The target is a 2Fe-2S iron-sulfur cluster-binding protein from Actinomycetes, or possibly one domain of it.

Target sequence: MTSGAGSPGRSPRPDGPAPHQPAGPPGSGPEVSFARSGLTVPWNDAQESLLELAEACDVPVKWSCRTGVCHTCELALMSGTVNYSPDPVEPPAEGNILICCSKPAGGIVLDL

Starting nanobody, numbered sequentially along the chain: EVQLVESGGGLVQAGGSLRLSCVASGITLENQPMAWYRQPPGNERDWVATIHGPKTLLADSVKGRFTVSRDNAKNTLYLQMNSLEPEDTATYYCWDLTRQIWGQGTLVTVSS

Co-folded model of the target and the binder:
């Protein structure tokens, strides 16, 4: 049923709005880079999580997960580190993070 | 002033190889997330690869055929393209994710 998840051939969400800087003043936090979207934004502490930042930028999120429990928001962290609030009940796979419950600890690059 | 200059494009037969270069000036590439995009004729730009530090990501359509690398001494980003196919025909661009700048592009044409 899930065969072909991450299927090749298409850019993320070509029928949605293009990724962009979030509305409002830029944040003063560490830089968050989206590797596939080609966008880098300063973290803004007003965001509750990396998922909210990605949504504010119209960066396609793979599973649209709103919680950290189901691991639907799990994706690869290309570089950098994150802090969790709360810590996940089950850790993500090595090299991955849960964006719905994490914030950057320093500059990061996400597989988005 | 920051500039990115791509080169190495040309006409190649299917199954062939090319190496593209992106020479940067006004910035040091070593700690910058950098990417390759391509724009097939009449289509939008598609992500090809991203590199940051020792880590690389490749689009599924080019995995196993393309490699991205960086030579810090020459301040140059490379894209090694092997087993080229006609669908790889495009203008290739390097992209600085932090500064949000493109190079001018280099055309790759793959003939059957």
């Amino acid at each position: 049923m899930t065969s072909g998840a991450g299927s090749p051939g298409r850019s993320p969400r070509p029928d949605g709005p293009a990724p962009h800087q979030p509305a409002g003043p830029p944040g003063s936090g560490p830089e968050v880079s989206f590797a596939r979207s080609g966008l880098t934004v300063p973290w803004n502490d007003a965001q509750e999580s990396l998922l909210e930042l990605a949504e504010a930028c119209d960066v396609p999120v793979k599973w649209s997960c709103r919680t950290g429990v189901c691991h639907t928001c799990e994706l690869a962290l290309m570089s950098g580190t994150v802090n969790y609030s709360p810590d996940p009940v089950e850790p993500p796979a090595e090299g991955n993070i849960l964006i719905c419950c994490s914030k950057p600890a320093g500059g990061i690059v996400l597989d988005l | 002033e920051v500039q990115l200059v791509e080169s190495g494009g040309g006409l190649v037969q299917a199954g062939g190889s090319l190496r593209l270069s992106c020479v940067a000036s006004g910035i040091t590439l070593e700690n910058q997330p950098m990417a390759w995009y391509r724009q097939p004729p009449g289509n939008e730009r598609d992500w090809v690869a991203t590199i940051h530090g020792p880590k690389t990501l490749l689009a599924d359509s080019v995995k196993g055929r393309f490699t991205v690398s960086r030579d810090n001494a020459k301040n140059t980003l490379y894209l090694q393209m092997n087993s080229l196919e006609p669908e790889d025909t495009a203008t290739y661009y390097c992209w600085d994710l932090t500064r949000q700048i493109w190079g001018q592009g280099t055309l790759v044409t793959v003939s059957s």

All structures and binding effects here are computed predictions, not measurements.

## L58Y and L97I

Binder L58, in CDR2, has no steady target contact. L97, in CDR3, packs on target G38 and hydrogen-bonds to T40 through its backbone. In silico, this variant's affinity declines sharply relative to the reference, meaning the best design so far, here the starting nanobody. No reliable pose emerges, so neither swap can be singled out, and both are dropped.

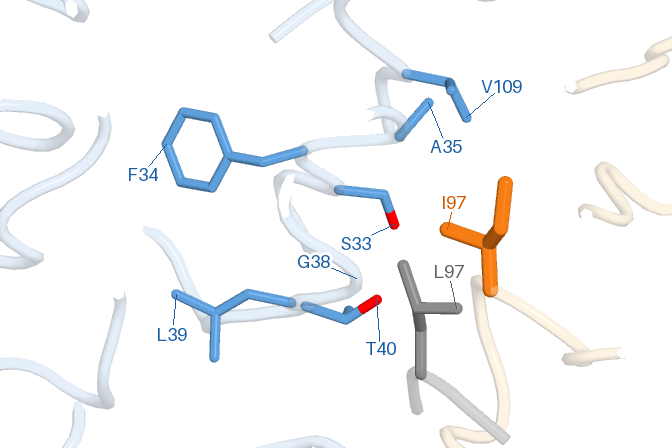
L97I near target G38, L39 and T40, with the old side chain gray, the new one orange and target residues blue. Throughout, dashed lines are the polar contacts of just the one model drawn; the discussion ignores those that don't recur across predictions.

## I51V and L97M

Binder I51 only grazes target M78, while L97 rests on G38. If we introduce both swaps, the model shows looser binding than the reference. The pose is uncertain. Both side chains stay hydrophobic, so shape may matter more than polarity here. The reference stands.

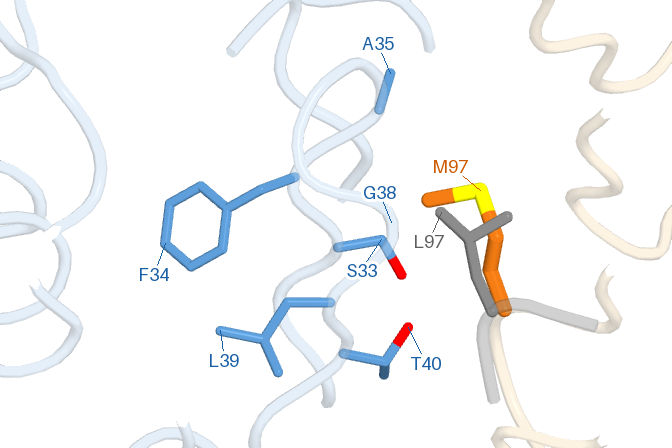
L97M near target G38, L39 and T40.

## L97I and T98F

Binder L97 lies against target G38, and its neighbor T98 brushes E31 and T40. The predicted binding call for this pair is much weakened relative to the reference. The swaps move a branch point closer to the backbone and add a ring next door, but without a dependable pose the cause is unclear. Neither is kept.

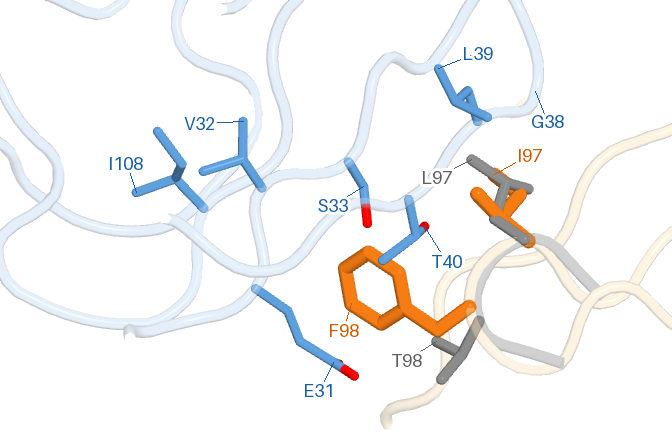
L97I and T98F laid onto the reference pose, near target E31, S33, G38 and T40.

## H52F and L97I

Binder H52, in CDR2, hydrogen-bonds to target S79 and packs on V109, while L97 contacts G38 and T40. In this variant, the binder's modelled hold on the target is weaker, and its placement is uncertain. Phenylalanine has no polar group to offer S79, which may contribute, though L97I could also be responsible. Both are discarded.

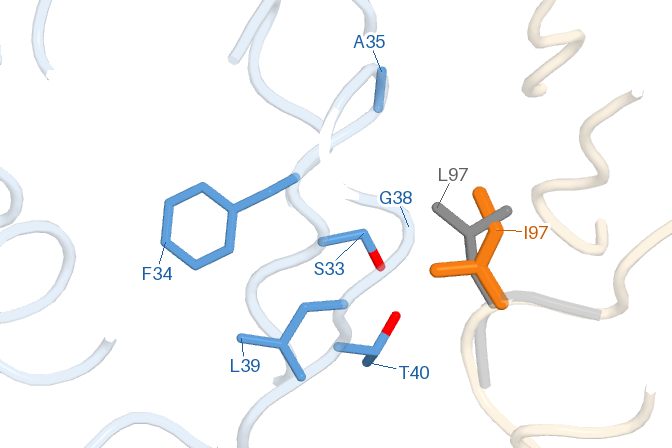
L97I laid onto the reference pose, beside target G38, L39 and T40.

## L57F and T98N

Binder L57, in CDR2, packs on target M78 and D111, and T98 lightly touches E31 and T40. In silico, affinity falls far below the reference's. No trustworthy pose results. A rigid ring might fit poorly where leucine sits, but the asparagine's share is unknown. The reference is unchanged.

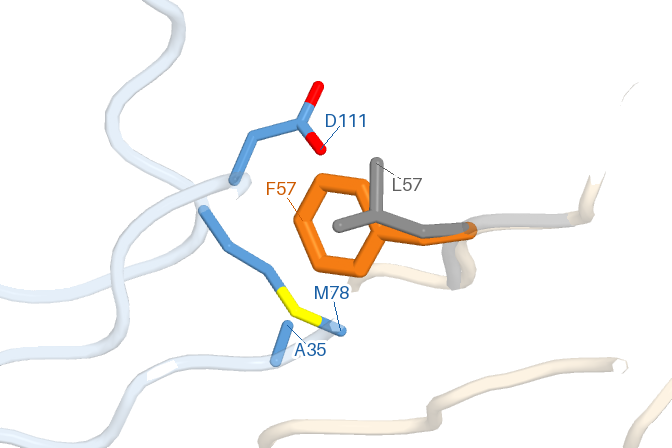
L57F laid onto the reference pose, near target A35, M78 and D111.

## T98L and Q100L

Binder T98 skims target E31 and T40, whereas Q100, also in CDR3, hydrogen-bonds to the G38 backbone and packs on L39. With both swapped to leucine, we see much looser predicted binding and no settled pose. A leucine side chain cannot replace glutamine's hydrogen bond, a plausible cost. The pair is dropped.

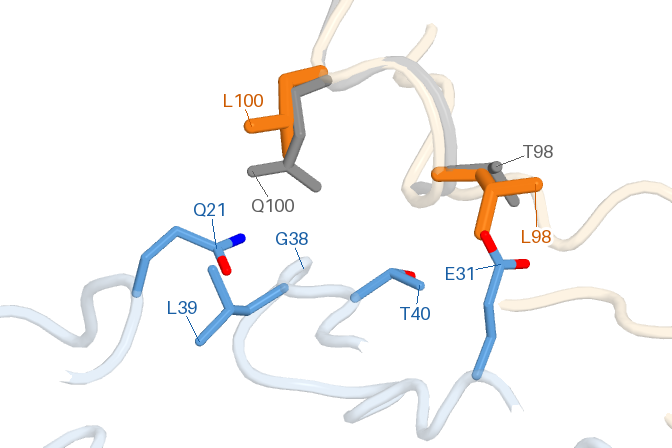
T98L and Q100L laid onto the reference pose, near target E31, G38, L39 and T40.

## K55S and L97I

Binder K55, in CDR2, leans on target M78, and L97 on G38. The computed call is weakened binding relative to the reference, with no clear pose. Serine lacks the long carbon chain that lysine can lay against methionine, although L97I confounds that reading. Neither swap carries forward.

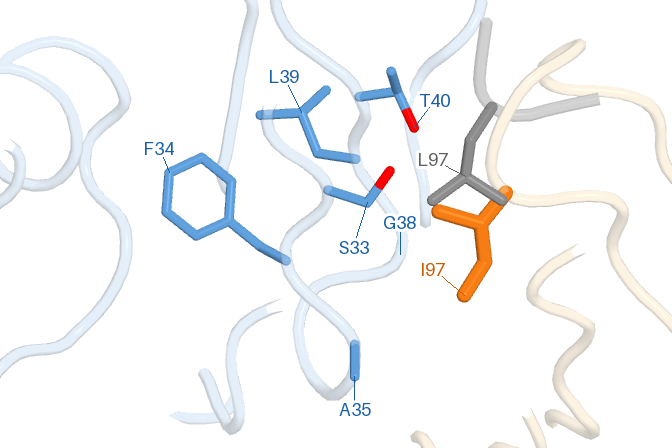
L97I beside target G38, L39 and T40.

## L57S and T98H

Binder L57 sits against target M78 and D111, while T98 has only marginal contact with E31 and T40. This variant's predicted hold is weaker than the reference's, and the pose is unresolved. A small, polar serine probably gives up leucine's packing on M78. The reference stays.

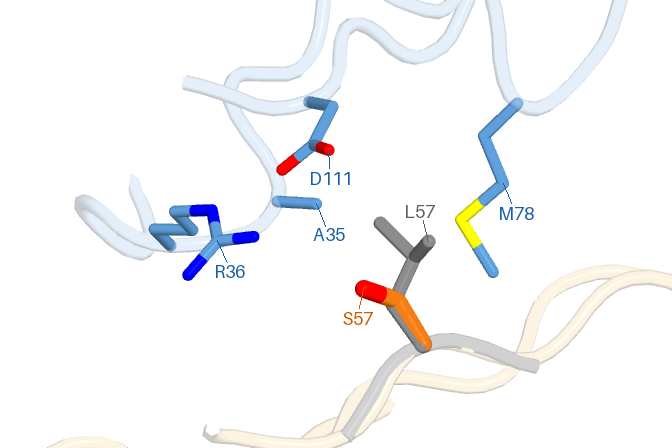
L57S laid onto the reference pose, near target A35, M78 and D111.

## L57V and L97Y

Both binder leucines pack on the target, L57 on M78 and D111, and L97 on G38. In silico, affinity drops steeply from the reference, leaving no credible pose. Valine may reach too short a distance, or tyrosine may crowd the strand carrying G38. Both are set aside.

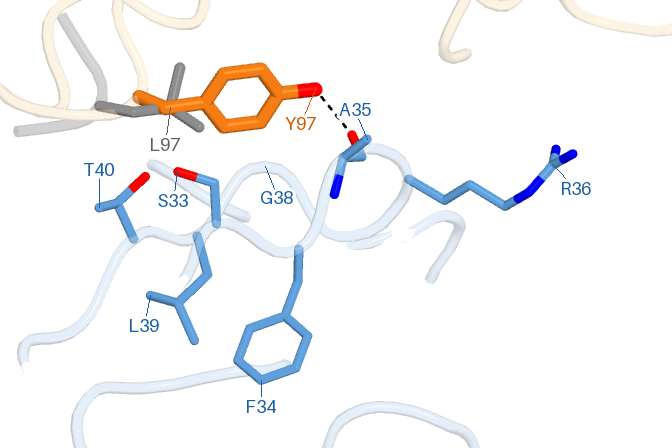
L97Y near target A35, G38, L39 and T40.

## G53K and T98F

Binder G53, in CDR2, makes no lasting contact, and T98 just reaches target E31 and T40. If we introduce these swaps, the model shows tighter binding, and the variant becomes the reference.

The pose shifts. F98 packs on target S33 and V109, while K53 stays unengaged. Binder L97 gains target S33 and F34, and M78 picks up binder H52 but loses T50. The ring plausibly helps by covering strand surface that threonine misses. However, T98F fared badly alongside L97I, so context matters and K53 may contribute.

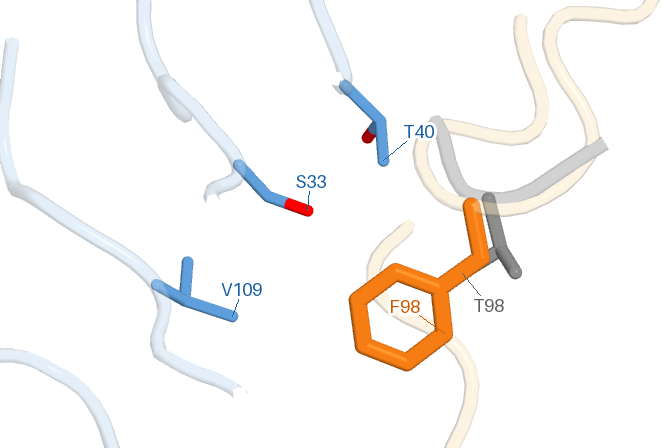
T98F near target S33, T40 and V109, with the old binder laid onto the new pose.

## F98R and Q100Y

Binder F98 covers target S33 and V109, while Q100 bonds to the G38 backbone and packs on L39 and T40. The predicted call is greatly weakened binding relative to the new reference, without a reliable pose. Charged arginine likely suits V109 poorly, and tyrosine may not reproduce glutamine's bond. Neither is retained.

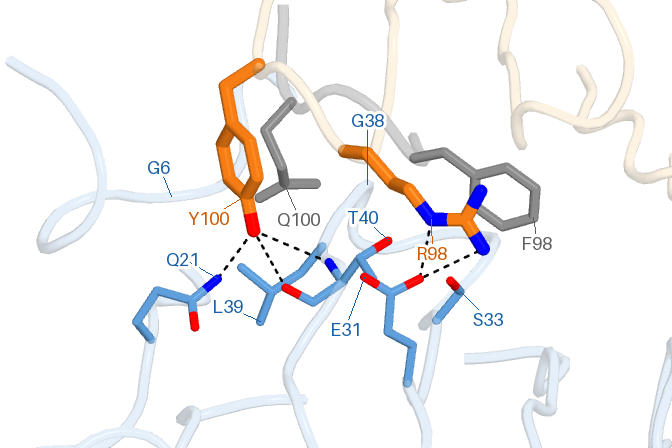
F98R and Q100Y near target S33, G38, L39 and T40.

## H52Y and P54E

Binder H52 packs on target M78, S79 and V109 and hydrogen-bonds to S79. P54 has no steady partner. The variant's modelled hold is about unchanged, so the reference stays.

In a shifted pose, Y52 packs on S79 and V109 without the hydrogen bond or the M78 contact, and E54 finds no partner. Tyrosine seems tolerated, though the contacts do not explain why these losses cost so little.

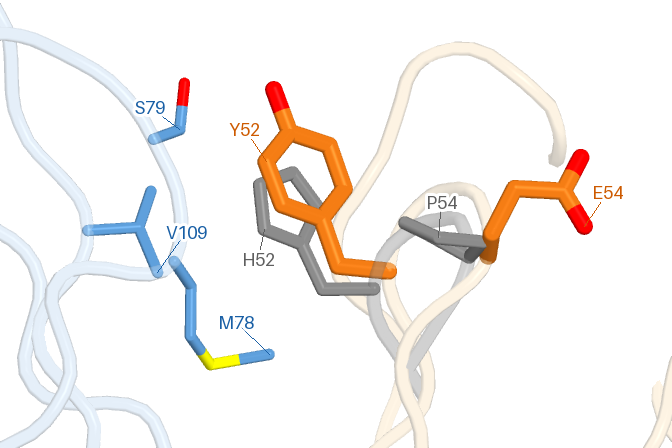
H52Y and P54E with target M78, S79 and V109.

## T50D and I101V

Binder T50, in CDR2, packs on target A35 and hydrogen-bonds to its backbone. I101 makes no steady contact. In silico, affinity declines heavily against the reference, and no convincing pose remains. Aspartate may put a poorly solvated charge against the target backbone, though I101V could act indirectly. Both are dropped.

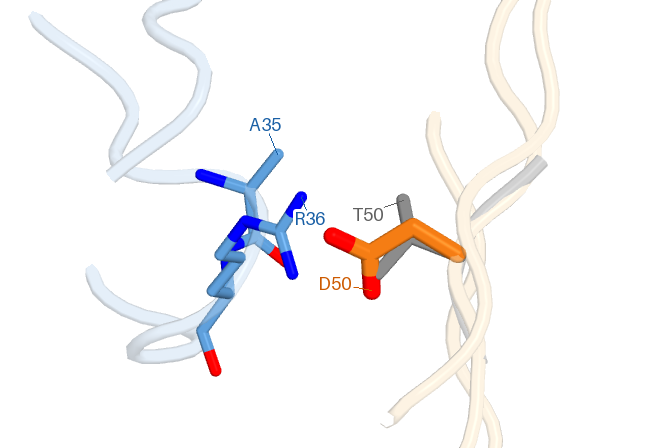
T50D laid onto the reference pose, near target A35 and R36.

## L97I and Q100R

Binder L97 now packs on target S33, F34, A35, G38 and L39 and keeps its backbone bond to T40. Q100 contacts G38, L39 and T40. With both swaps, we see far looser predicted binding and an uncertain pose. Arginine's length and charge may disrupt glutamine's fit, but its effect is not isolated. The reference holds.

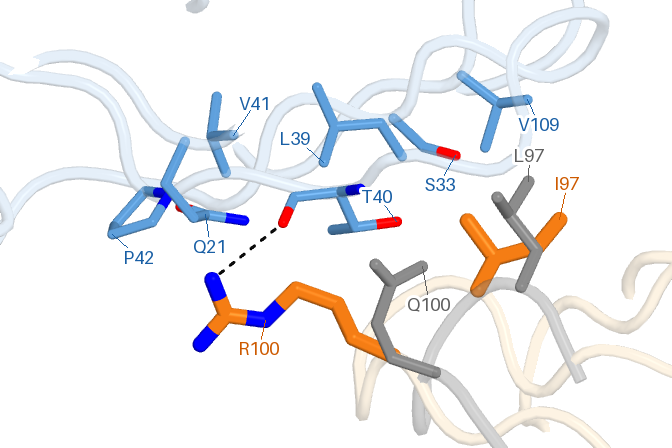
L97I and Q100R near target Q21, S33, L39 and T40.

## L58A and L97N

Binder L58 grazes target R36, while L97 spans the surface from S33 to T40. The computed call is much weakened binding, with no dependable pose. Asparagine is close to leucine in size but polar, so it probably packs less well by target A35 and L39. Neither swap is kept.

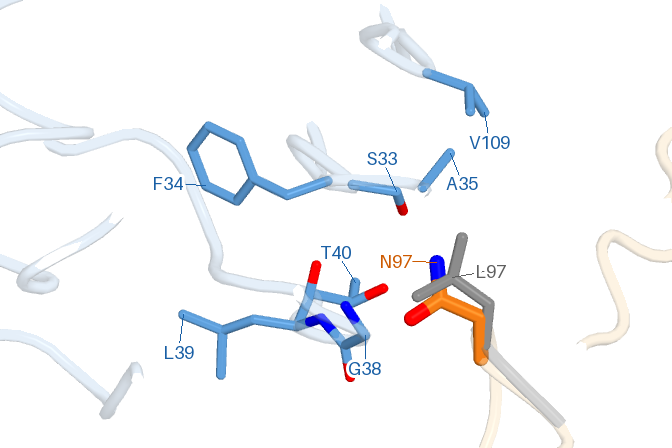
L97N laid onto the reference pose, near target A35, G38, L39 and T40.

## L97P and F98M

Binder L97 bonds to target T40 through its backbone, and F98 rests on S33 and V109. This variant's predicted hold is far weaker than the reference's, and its pose is unresolved. Proline lacks a backbone NH and restricts the chain, which could break the T40 bond, while methionine gives up the flat ring. Both are discarded.

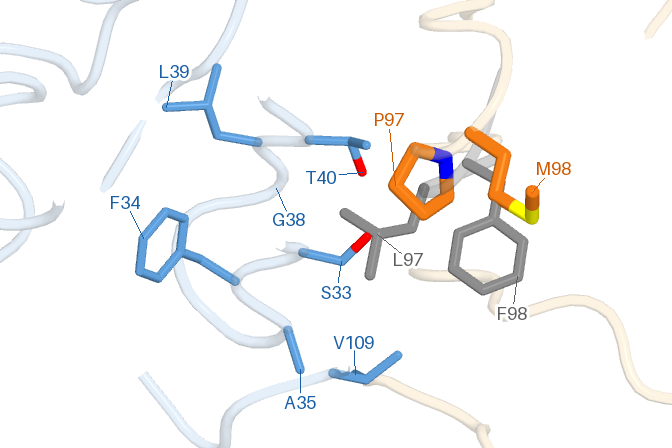
L97P and F98M laid onto the reference pose, near target S33, T40 and V109.

## T50A and L58A

Binder T50 packs on and hydrogen-bonds to target A35, while L58 brushes R36. In silico, affinity sinks well below the reference's, with no trustworthy pose. Alanine has no hydroxyl for the A35 bond, although L58A appears in both this loss and an earlier one. The reference remains.

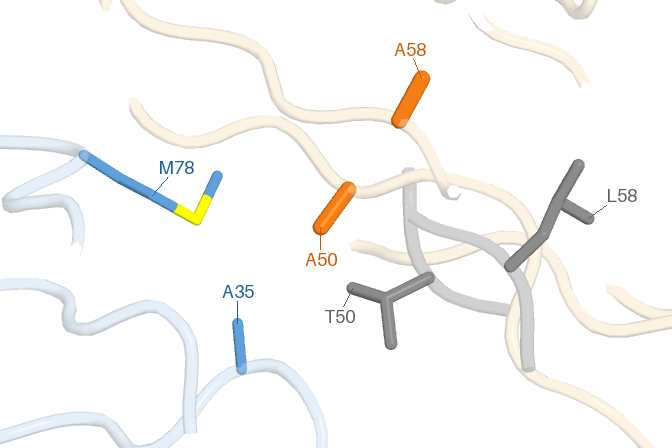
T50A and L58A with target A35 and M78.

## P33L and L97I

Binder P33, in CDR1, has no steady contact, and L97 packs on target S33, F34, A35, G38 and L39. If we introduce this pair, the model shows tighter binding, and both swaps enter the reference.

The pose shifts, and binder L33 packs on target A35 and V109. I97 keeps A35, G38, L39 and the T40 backbone bond but leaves target S33 and F34, while binder Q100 loses T40. Every earlier variant carrying L97I lost ground, so the added hydrophobic packing from L33 may be what makes isoleucine workable.

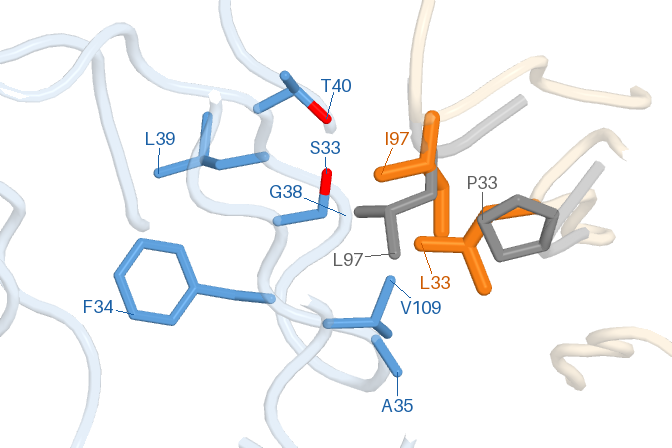
P33L and L97I near target A35, G38, L39 and V109.

## T28I and H52Y

Binder T28, in CDR1, has no steady contact. H52 packs on target M78 and V109 and hydrogen-bonds to S79. The predicted call is improved binding relative to the reference, and both swaps are kept.

Y52 preserves those contacts and also packs on S79, while I28 stays unengaged. Tyrosine's larger ring with a polar tip plausibly suits this mixed surface. Since H52Y with P54E was neutral, any benefit may depend on the pose or on I28.

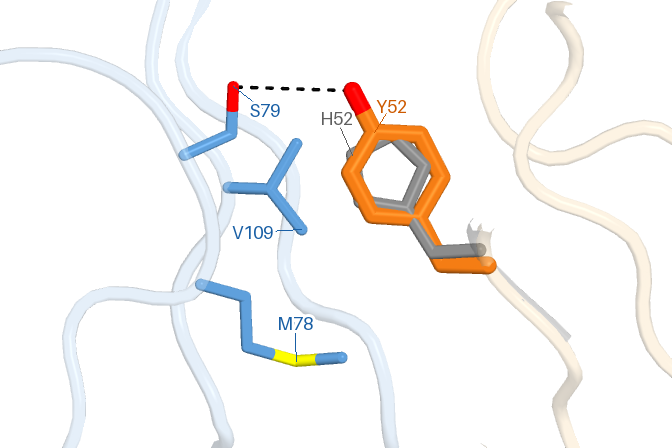
H52Y with target M78, S79 and V109.

## The best design

The best design carries T28I, P33L, H52Y, G53K, L97I and T98F. It is predicted to bind far better than the start, with a confidently modelled interface.

Final sequence: EVQLVESGGGLVQAGGSLRLSCVASGIILENQLMAWYRQPPGNERDWVATIYKPKTLLADSVKGRFTVSRDNAKNTLYLQMNSLEPEDTATYYCWDIFRQIWGQGTLVTVSS

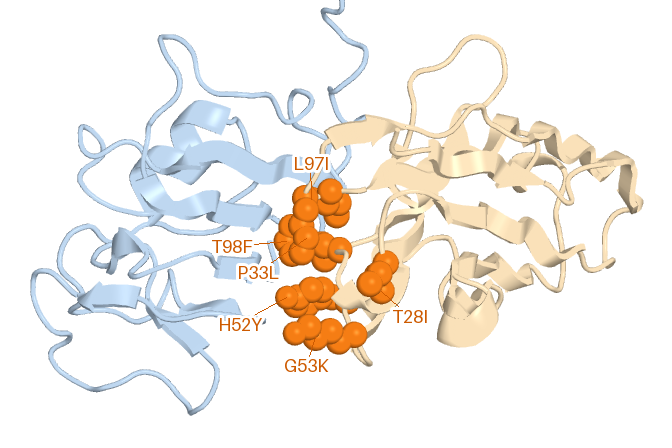
The whole final complex, with the target pale blue, the binder pale orange and side chains that differ from the start as orange spheres.

## What the target wants

The predictions favor hydrophobic packing anchored by hydrogen bonds to the target's backbone. Binder L33 and F98 cover target V109, reaching A35 and S33 respectively. Position 97 favors leucine, or isoleucine alongside L33, packing on target G38 and L39 with its backbone bonded to T40. In CDR2, K55 and L57 lie against target M78, and position 52 suits a ring that can hydrogen-bond to S79.

The models also favor keeping binder T50 for the target's A35 backbone and Q100 for G38 and Q21. The unswapped Y37 and W95 bond to the backbone of target S37 and G38. Binder W47, W95 and W102 pack on the target's N-terminal stretch, where R10 forms salt bridges with binder E44 and D46.

The predictions disfavor replacing binder T50, L57, L58 or Q100, placing polar, aromatic or proline residues at 97, and putting arginine at 98. Because every variant pairs two swaps, these preferences are inferences, and a swap that loses in one setting can be favored in another.